# Side-chain choices in a nanobody against a nucleotidyltransferase domain

The starting design is a nanobody whose three binding loops, CDR1 to CDR3, sit against a nucleotidyltransferase domain-containing protein from an Anaerolineae bacterium.

Target sequence: MADSTPIAMLPLTEELLKEIRKRVVNAFAPERVILFGSYAESRPTADSDLDLLVVTERPVSREERLQRMQGLFRDMPLPIQVITISRQEFEETRDVIGGIAYPAAKYGRVIYEKPF

Starting nanobody: QVQLVESGGGSVQAGGSLRLSCAASGNLSDYVRMGWFRQGPGKEREGVASIYILDSITYYTDSVKGRFTISQDNAKNTIYLQMNSLKPEDTAMYFCAGNLADAWESSPNGEWAYWGRGTQVTVSS

The two are predicted to dock like this:
């Protein structure tokens, strides 16, 4: 069996993570940002997106999310997917299989919380 | 099991310095953030300083900026609070706090999940 994994995948360095966190925090003013999916589970491939759950105090409409996302990651070396969720929806769906917050709450890694 | 243990509290005259230490169980890299809080007589607990463990970015409440410095030593699994130019109003019980990066073990609301028992700092005029 070939021991090669995909030969071209972008590692999630501390520098890249720091920059992503900074931009997301400035764009959404979130209470929490959670990394989930293949990067959080240490199994990314060359085609993997970086998946972020952005928890805000109040709901962010799809239109607002798209507006705030405009150009936000244009110069980033990988695709970044952002799902926004209110604190209330996070609480309601974190323990429900198939709930929107469940994968991030179960398997995610928190990369930002408010400093206090 | 998470355990945070403060030390370094004591009595000092105004203008003096103290350094608080907080030893964390496990590895500091298990934490998304750690910080120091304080509670003075008859007051609610307030944040003093915090640090993001991955990149050492720090935050301070306005009343301590320029006088206090939070830092980390990953080899000793310890964070510190260097307190200079102490004032009587800095008198409080000081608590170390932290939250883990593993989302399942983190607080549901991003609140500070783990707390030490505190160490007393008394600044006399």
């Amino acid at each position: 069996m070939a021991d090669s994994t995909p030969i071209a995948m972008l590692p999630l360095t501390e520098e890249l993570l720091k920059e992503i966190r900074k931009r997301v925090v400035n764009a959404f003013a979130p209470e929490r940002v959670i990394l989930f999916g293949s990067y959080a589970e240490s199994r990314p491939t060359a085609d993997s997106d970086l998946d972020l759950l952005v928890v805000t105090e109040r709901p962010v409409s799809r239109e607002e999310r798209l507006q705030r996302m405009q150009g936000l990651f244009r110069d980033m070396p990988l695709p970044i997917q952002v799902i926004t969720i209110s604190r209330q929806e996070f609480e309601e769906t974190r323990d429900v299989i198939g709930g929107i917050a469940y994968p991030a709450a179960k398997y995610g890694r928190v990369i930002y919380e408010k400093p206090f | 099991q998470v355990q945070l243990v403060e030390s370094g509290g004591g009595s000092v005259q105004a203008g003096g310095s103290l350094r608080l230490s907080c030893a964390a169980s496990g590895n500091l890299s298990d934490y998304v953030r750690m910080g120091w809080f304080r509670q003075g007589p008859g007051k609610e607990r307030e944040g003093v300083a915090s640090i993001y463990i991955l990149d050492s970015i720090t935050y301070y409440t306005d009343s301590v900026k320029g006088r206090f410095t939070i830092s980390q030593d990953n080899a000793k699994n310890t964070i510190y609070l260097q307190m200079n130019s102490l004032k009587p109003e800095d008198t409080a019980m000081y608590f170390c706090a932290g939250n883990l990066a593993d989302a399942w073990e983190s607080s549901p609301n991003g609140e500070w999940a783990y707390w030490g028992r505190g160490t007393q700092v008394t600044v006399s005029s």

Numbering runs sequentially along each chain, without an antibody scheme. The binder's CDR1 lies on the target's 110–114 segment, CDR2 reaches the helix bearing E14 to R21 and the C-terminal tail, and CDR3 follows the target backbone around A105 to V110.

All structures and effects here come from a prediction model, and real binding may differ. Each mutant is built on and compared with the incumbent, the best design so far, and succeeds it only by ranking better.

## Mutant 1

Binder S106, in CDR3, only grazes target R32, V110 and E113. What does S106Q do?

Result: It ranks worse. Glutamine reaches target V110 and hydrogen-bonds to E113, but binder P108 loses its backbone hydrogen bond to target R32. The longer side chain may displace the loop.

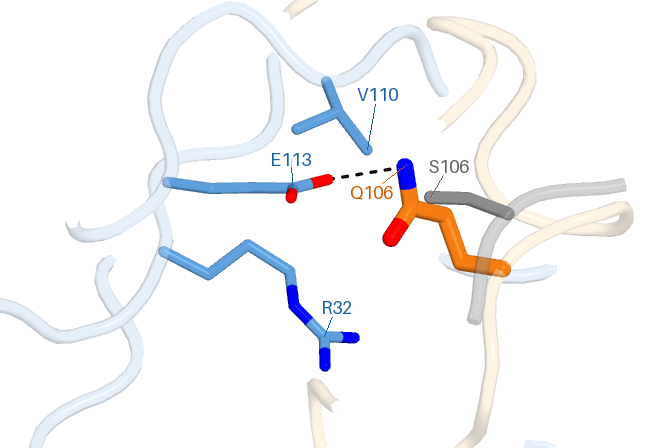
S106Q near target R32, V110 and E113, with the old side chain gray, the new one orange and target residues blue. Each close-up shows one of several predicted models, with close polar atoms joined by dashes; the discussion ignores those that don't recur across predictions.

## Mutant 2

Does S106D, placing an acid at that lightly engaged position, change the prediction?

Result: The mutant ranks far worse, and the model cannot place it reliably. No contacts can be read, though repulsion from target E113 is one possibility.

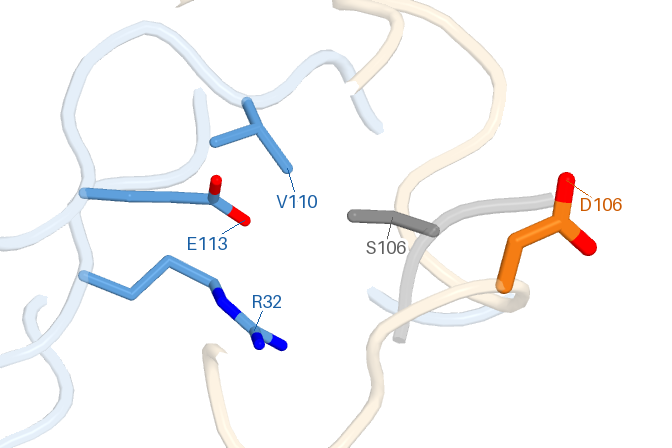
S106D with target R32, V110 and E113.

## Mutant 3

Binder W104, in CDR3, rests against target K106 and shares a backbone hydrogen bond with A105. How does W104R fare?

Result: Predicted binding is stronger, and W104R enters the incumbent. Arginine keeps both interactions. Binder V32 shifts from target I111 to Y112, and binder P108 loses its bond to target R32. These contacts do not explain the gain; perhaps a polar side chain suits the spot better than a bulky ring.

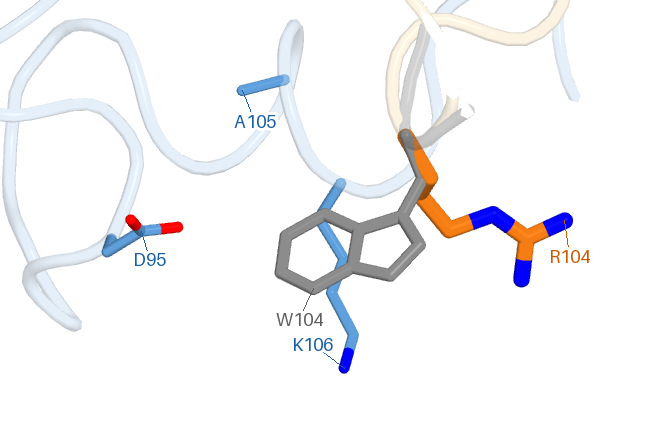
W104R with target D95, A105 and K106.

## Mutant 4

Binder A103 nestles against target A105 and G108, bonding backbone to backbone with G108. What follows from A103R?

Result: Predicted binding is much weaker. Arginine adds contact with target I34 and V110 but brings its positive charge close to R32 and R94. The backbone bond to G108 disappears, as does binder R104's contact with target K106. Repulsion and crowding probably both contribute.

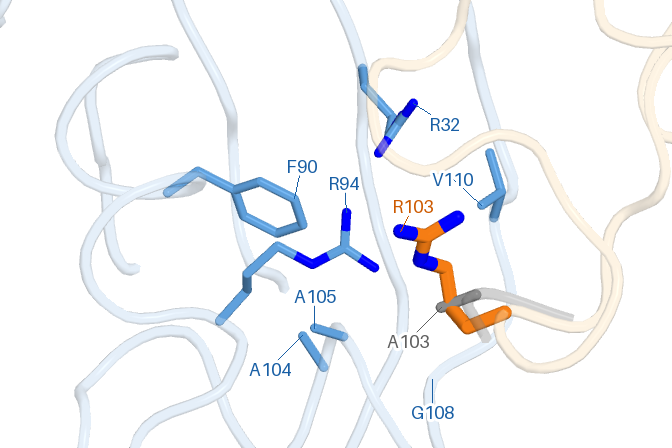
A103R among target R32, R94, A105, G108 and V110.

## Mutant 5

In CDR1, binder V32 lies against target V110 and Y112. What is the effect of one more carbon, in V32I?

Result: The mutant is predicted to bind more weakly. Isoleucine keeps target V110 and trades Y112 for I111, suggesting that valine's size fits this strand more closely.

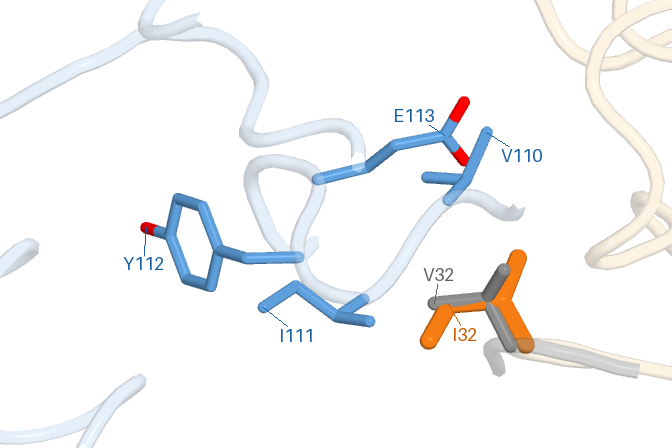
V32I beside target V110, I111 and Y112.

## Mutant 6

Binder S106 now skims target R32, R94, V110 and E113. How does the neutral replacement S106N compare?

Result: It ranks worse. Asparagine makes the same faint contacts, while binder N109 loses touch with target R87. Glutamine, aspartate and asparagine are all larger than serine, so size may be their shared problem.

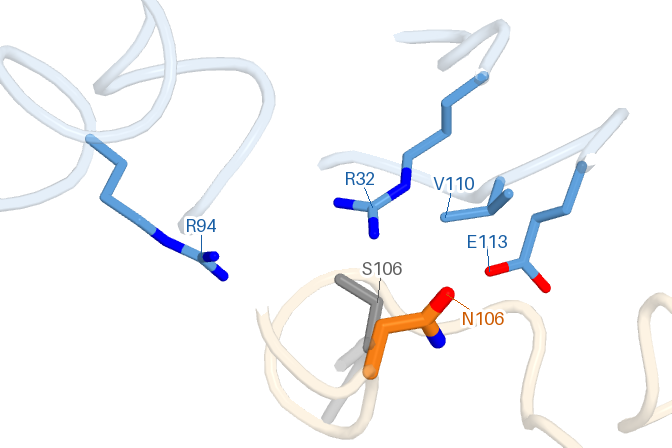
S106N with target R32, R94, V110 and E113.

## Mutant 7

Binder Y59, in CDR2, leans on target P115. What happens with Y59L?

Result: Predicted binding weakens. Leucine still meets target P115, but binder S50 loses its hydrogen bond to that proline's backbone. Aromatic rings stack well on proline, so tyrosine may hold the tail in place more effectively.

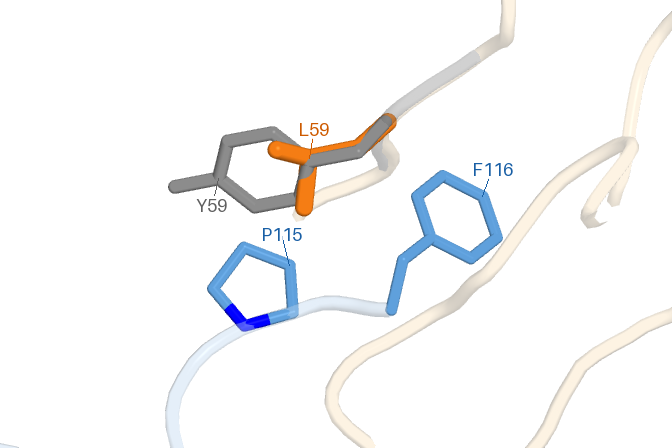
Y59L beside target P115 and F116.

## Mutant 8

A103G removes the binder methyl group that touches target A105 and G108. Which way does the ranking go?

Result: This mutant ranks worse. The backbone bond to target G108 survives and binder Y52 gains contact with target R21, but the packing at binder position 103 is gone. Glycine likely leaves a gap and loosens the loop.

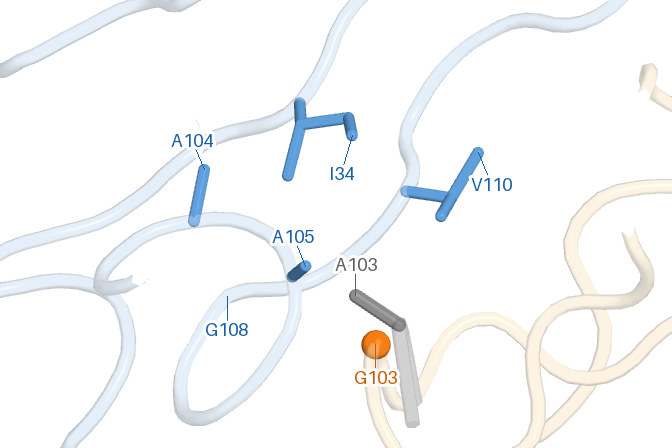
A103G with target I34, A105, G108 and V110.

## Mutant 9

Binder R33, in CDR1, lies along target E113, forms a salt bridge with it and hydrogen-bonds to the K114 backbone. What does R33Y bring?

Result: A large drop in predicted binding. Tyrosine touches and hydrogen-bonds to target E113, but the salt bridge and K114 bond are lost. Binder S50 and N109 also let go of target P115 and R87, respectively. The charge pair appears to anchor the interface.

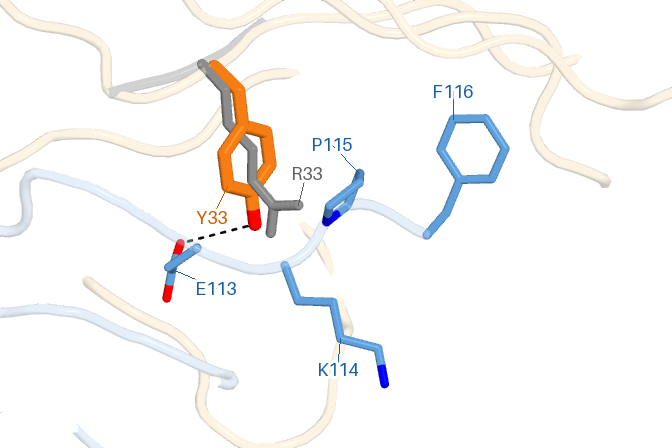
R33Y with target E113, K114 and P115.

## Mutant 10

Binder D102, in CDR3, just brushes target G108. Does lengthening it with D102E matter?

Result: The ranking is essentially unchanged, so D102 stays. Glutamate only skims target G108 and R109, forming no salt bridge, which suggests a peripheral position.

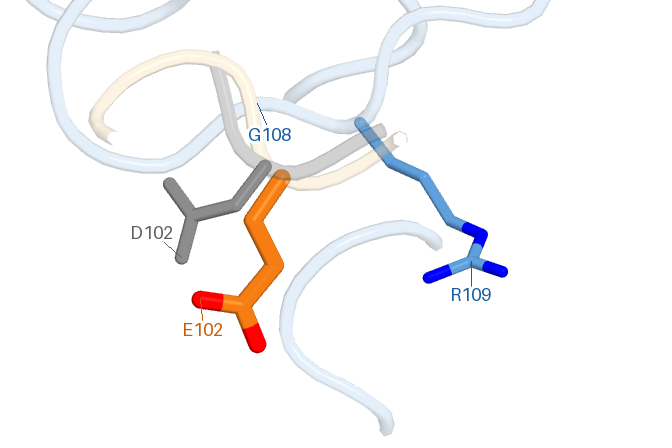
D102E near target G108 and R109.

## Mutant 11

Binder S50, in CDR2, hydrogen-bonds to the target P115 backbone and touches F116. How does S50D perform?

Result: It is predicted to bind more weakly. Aspartate keeps target F116 but loses the hydrogen bond, plausibly because a carboxylate cannot donate one as serine does. Binder framework residue F37 also loses target F116, although binder V32 regains target I111.

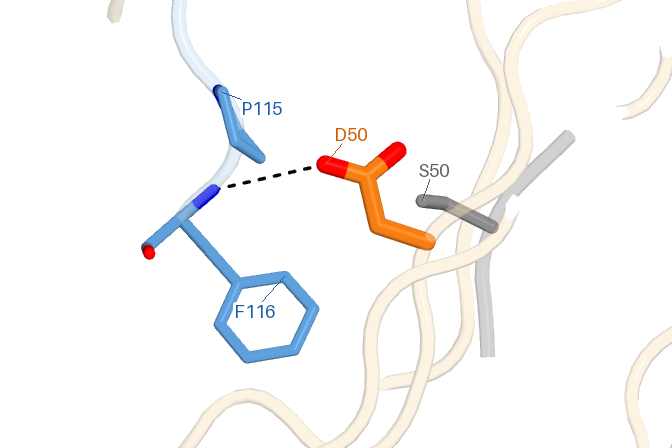
S50D beside target P115 and F116.

## Mutant 12

R33D reverses the charge of the binder arginine that holds target E113 and the K114 backbone. What is expected?

Result: The design ranks far worse, with no dependable binding arrangement. Aspartate, like tyrosine, cannot form the salt bridge, and it would probably repel target E113 as well.

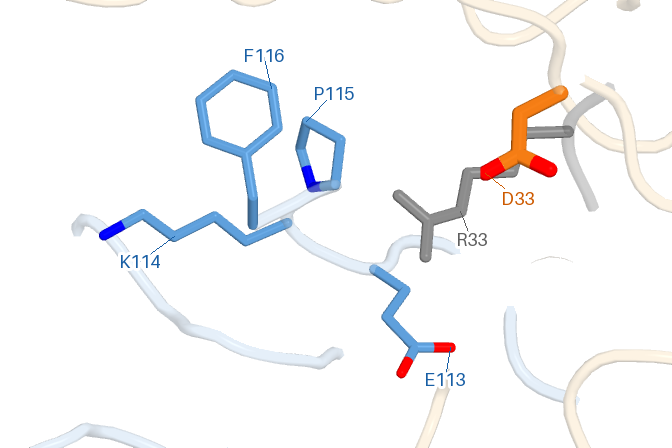
R33D with target E113, K114 and P115.

## Mutant 13

Binder R104 touches target K106 and bonds through its backbone to A105. What changes with the shorter, neutral R104N?

Result: Predicted binding stays about the same, and R104 is retained. Asparagine preserves both interactions. The earlier gain therefore seems to owe more to removing tryptophan than to adding positive charge.

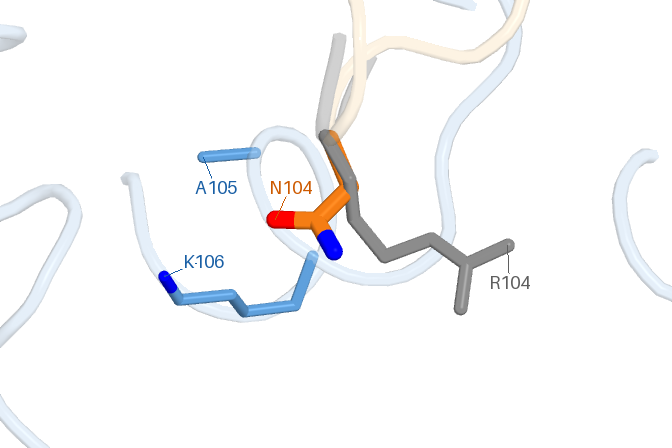
R104N beside target A105 and K106.

## Mutant 14

Binder L100, in CDR3, makes only glancing contact with target V110. What does the ring of L100F do?

Result: The mutant ranks about level, leaving L100 in place. Phenylalanine is just as marginal to target V110, so its extra bulk apparently finds no surface to cover.

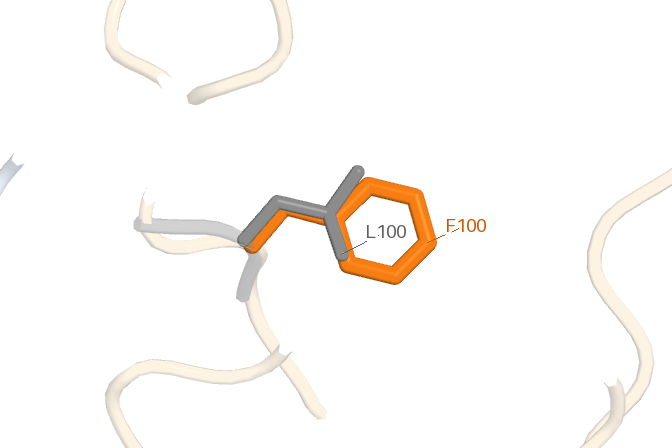
L100F, with no target residue near enough to be drawn.

## Mutant 15

Binder N109, in CDR3, rests on target R87. How does the acidic replacement N109E fare?

Result: Predicted binding is weaker. Glutamate touches target R87 without forming a salt bridge and also presses against E31, where like charges probably repel.

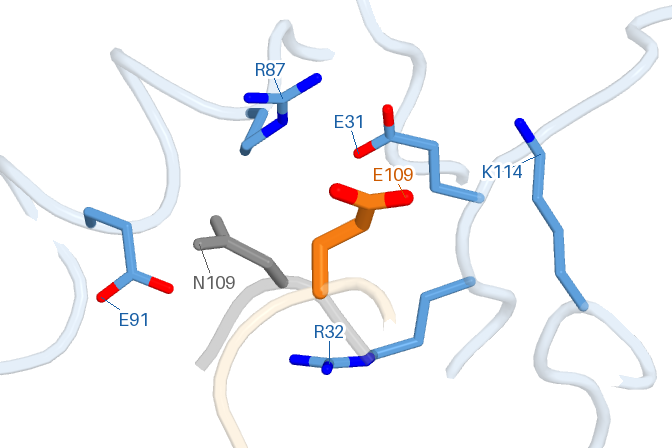
N109E among target E31, R32, R87 and E91.

## Mutant 16

Binder L54, in CDR2, contacts target E14 and L17, while binder N109 contacts target R87. What does L54W+N109I do?

Result: The pair is predicted to bind more tightly, and both replacements join the incumbent. Tryptophan lies against target L17, R109 and I111. Isoleucine fits among target E31, R32, R87 and F90, its backbone hydrogen-bonding to E91. Binder S106 and the S107 backbone gain hydrogen bonds to target R32 and R94, respectively, and binder V32 moves from target Y112 to I111. Broader nonpolar packing may explain the gain, but neither replacement is tested alone, so neither can take the credit.

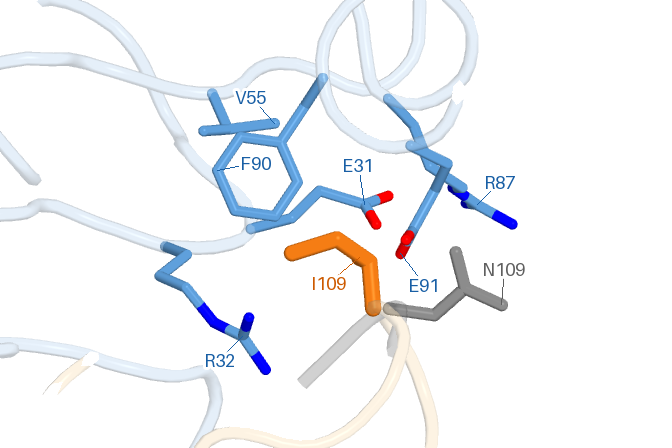
N109I among target E31, R32, V55, R87, F90 and E91.

## Mutant 17

In the updated incumbent, binder A103 still touches target A105 and G108 and bonds to the G108 backbone. How does A103G behave here?

Result: It ranks worse again. The backbone bond remains while the packing vanishes. Seeing this in both backgrounds supports a space-filling role for the methyl group.

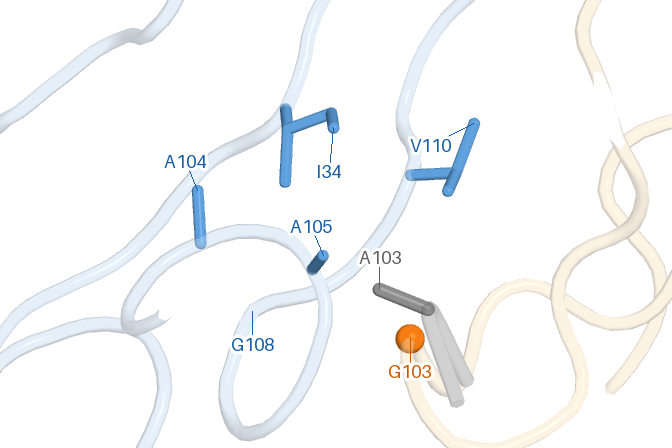
A103G with target A104, A105, G108 and V110.

## Mutant 18

Binder Y52, in CDR2, contacts target R21 and Y112 and hydrogen-bonds to the E113 backbone. What comes of Y52L?

Result: It ranks better and becomes the incumbent. Leucine keeps only target Y112, and binder W54 loses target I111. However, binder V32 gains target Y112 and E113, and the binder S29 backbone hydrogen-bonds to target R109. The smaller side chain may let CDR1 settle closer to the strand.

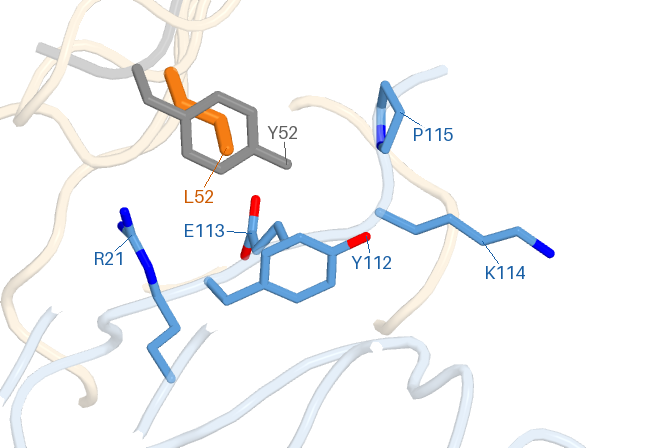
Y52L with target R21, Y112 and E113.

## The resulting design

The best design carries Y52L+L54W+W104R+N109I. It ranks far better than the start, and its interface is predicted with confidence.

Final nanobody: QVQLVESGGGSVQAGGSLRLSCAASGNLSDYVRMGWFRQGPGKEREGVASILIWDSITYYTDSVKGRFTISQDNAKNTIYLQMNSLKPEDTAMYFCAGNLADARESSPIGEWAYWGRGTQVTVSS

In this model, binder W54 lies along target E14, L17, K18 and R21, hydrogen-bonding to E14, and binder I109 also reaches target V55.

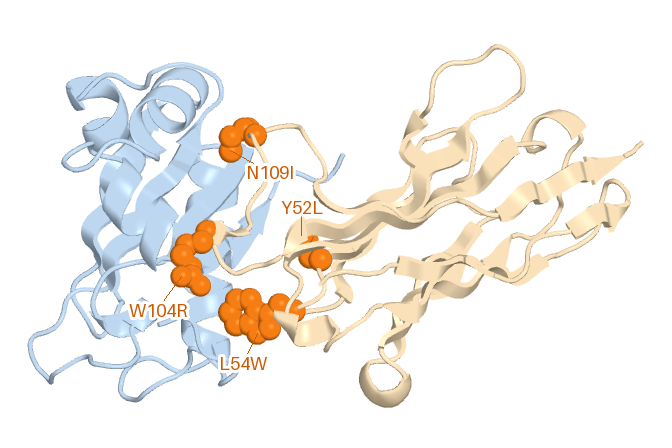
The final complex, with the target pale blue, the binder pale orange and side chains that differ from the start as orange spheres.

## What this target wants from a binder

The predictions favor an interface centered on the target's 110–113 strand. Binder R33 supplies a positive partner for target E113, with valine preferred to isoleucine at binder 32 and leucine to tyrosine at binder 52. Along the target's tail, serine at binder 50 and an aromatic ring at binder 59 do better than the alternatives tried. The salt bridge from binder D55 to target R21 and the hydrogen bond from binder N99 to target E113 appear in both the first and final models, though neither is tested.

In CDR3, the predictions favor alanine at binder 103, a small serine at 106, and arginine or asparagine over tryptophan at 104. Hydrophobic W54 and I109 are favored as a pair, covering the target's helix around L17 and its patch around F90. Binder positions 100 and 102 tolerate the conservative changes tried.

The changes to avoid, by these predictions, are losing binder R33, putting acids at binder 33, 50, 106 or 109, enlarging serine 106, and either stripping the methyl from alanine 103 or replacing it with a long positive side chain near target R32 and R94.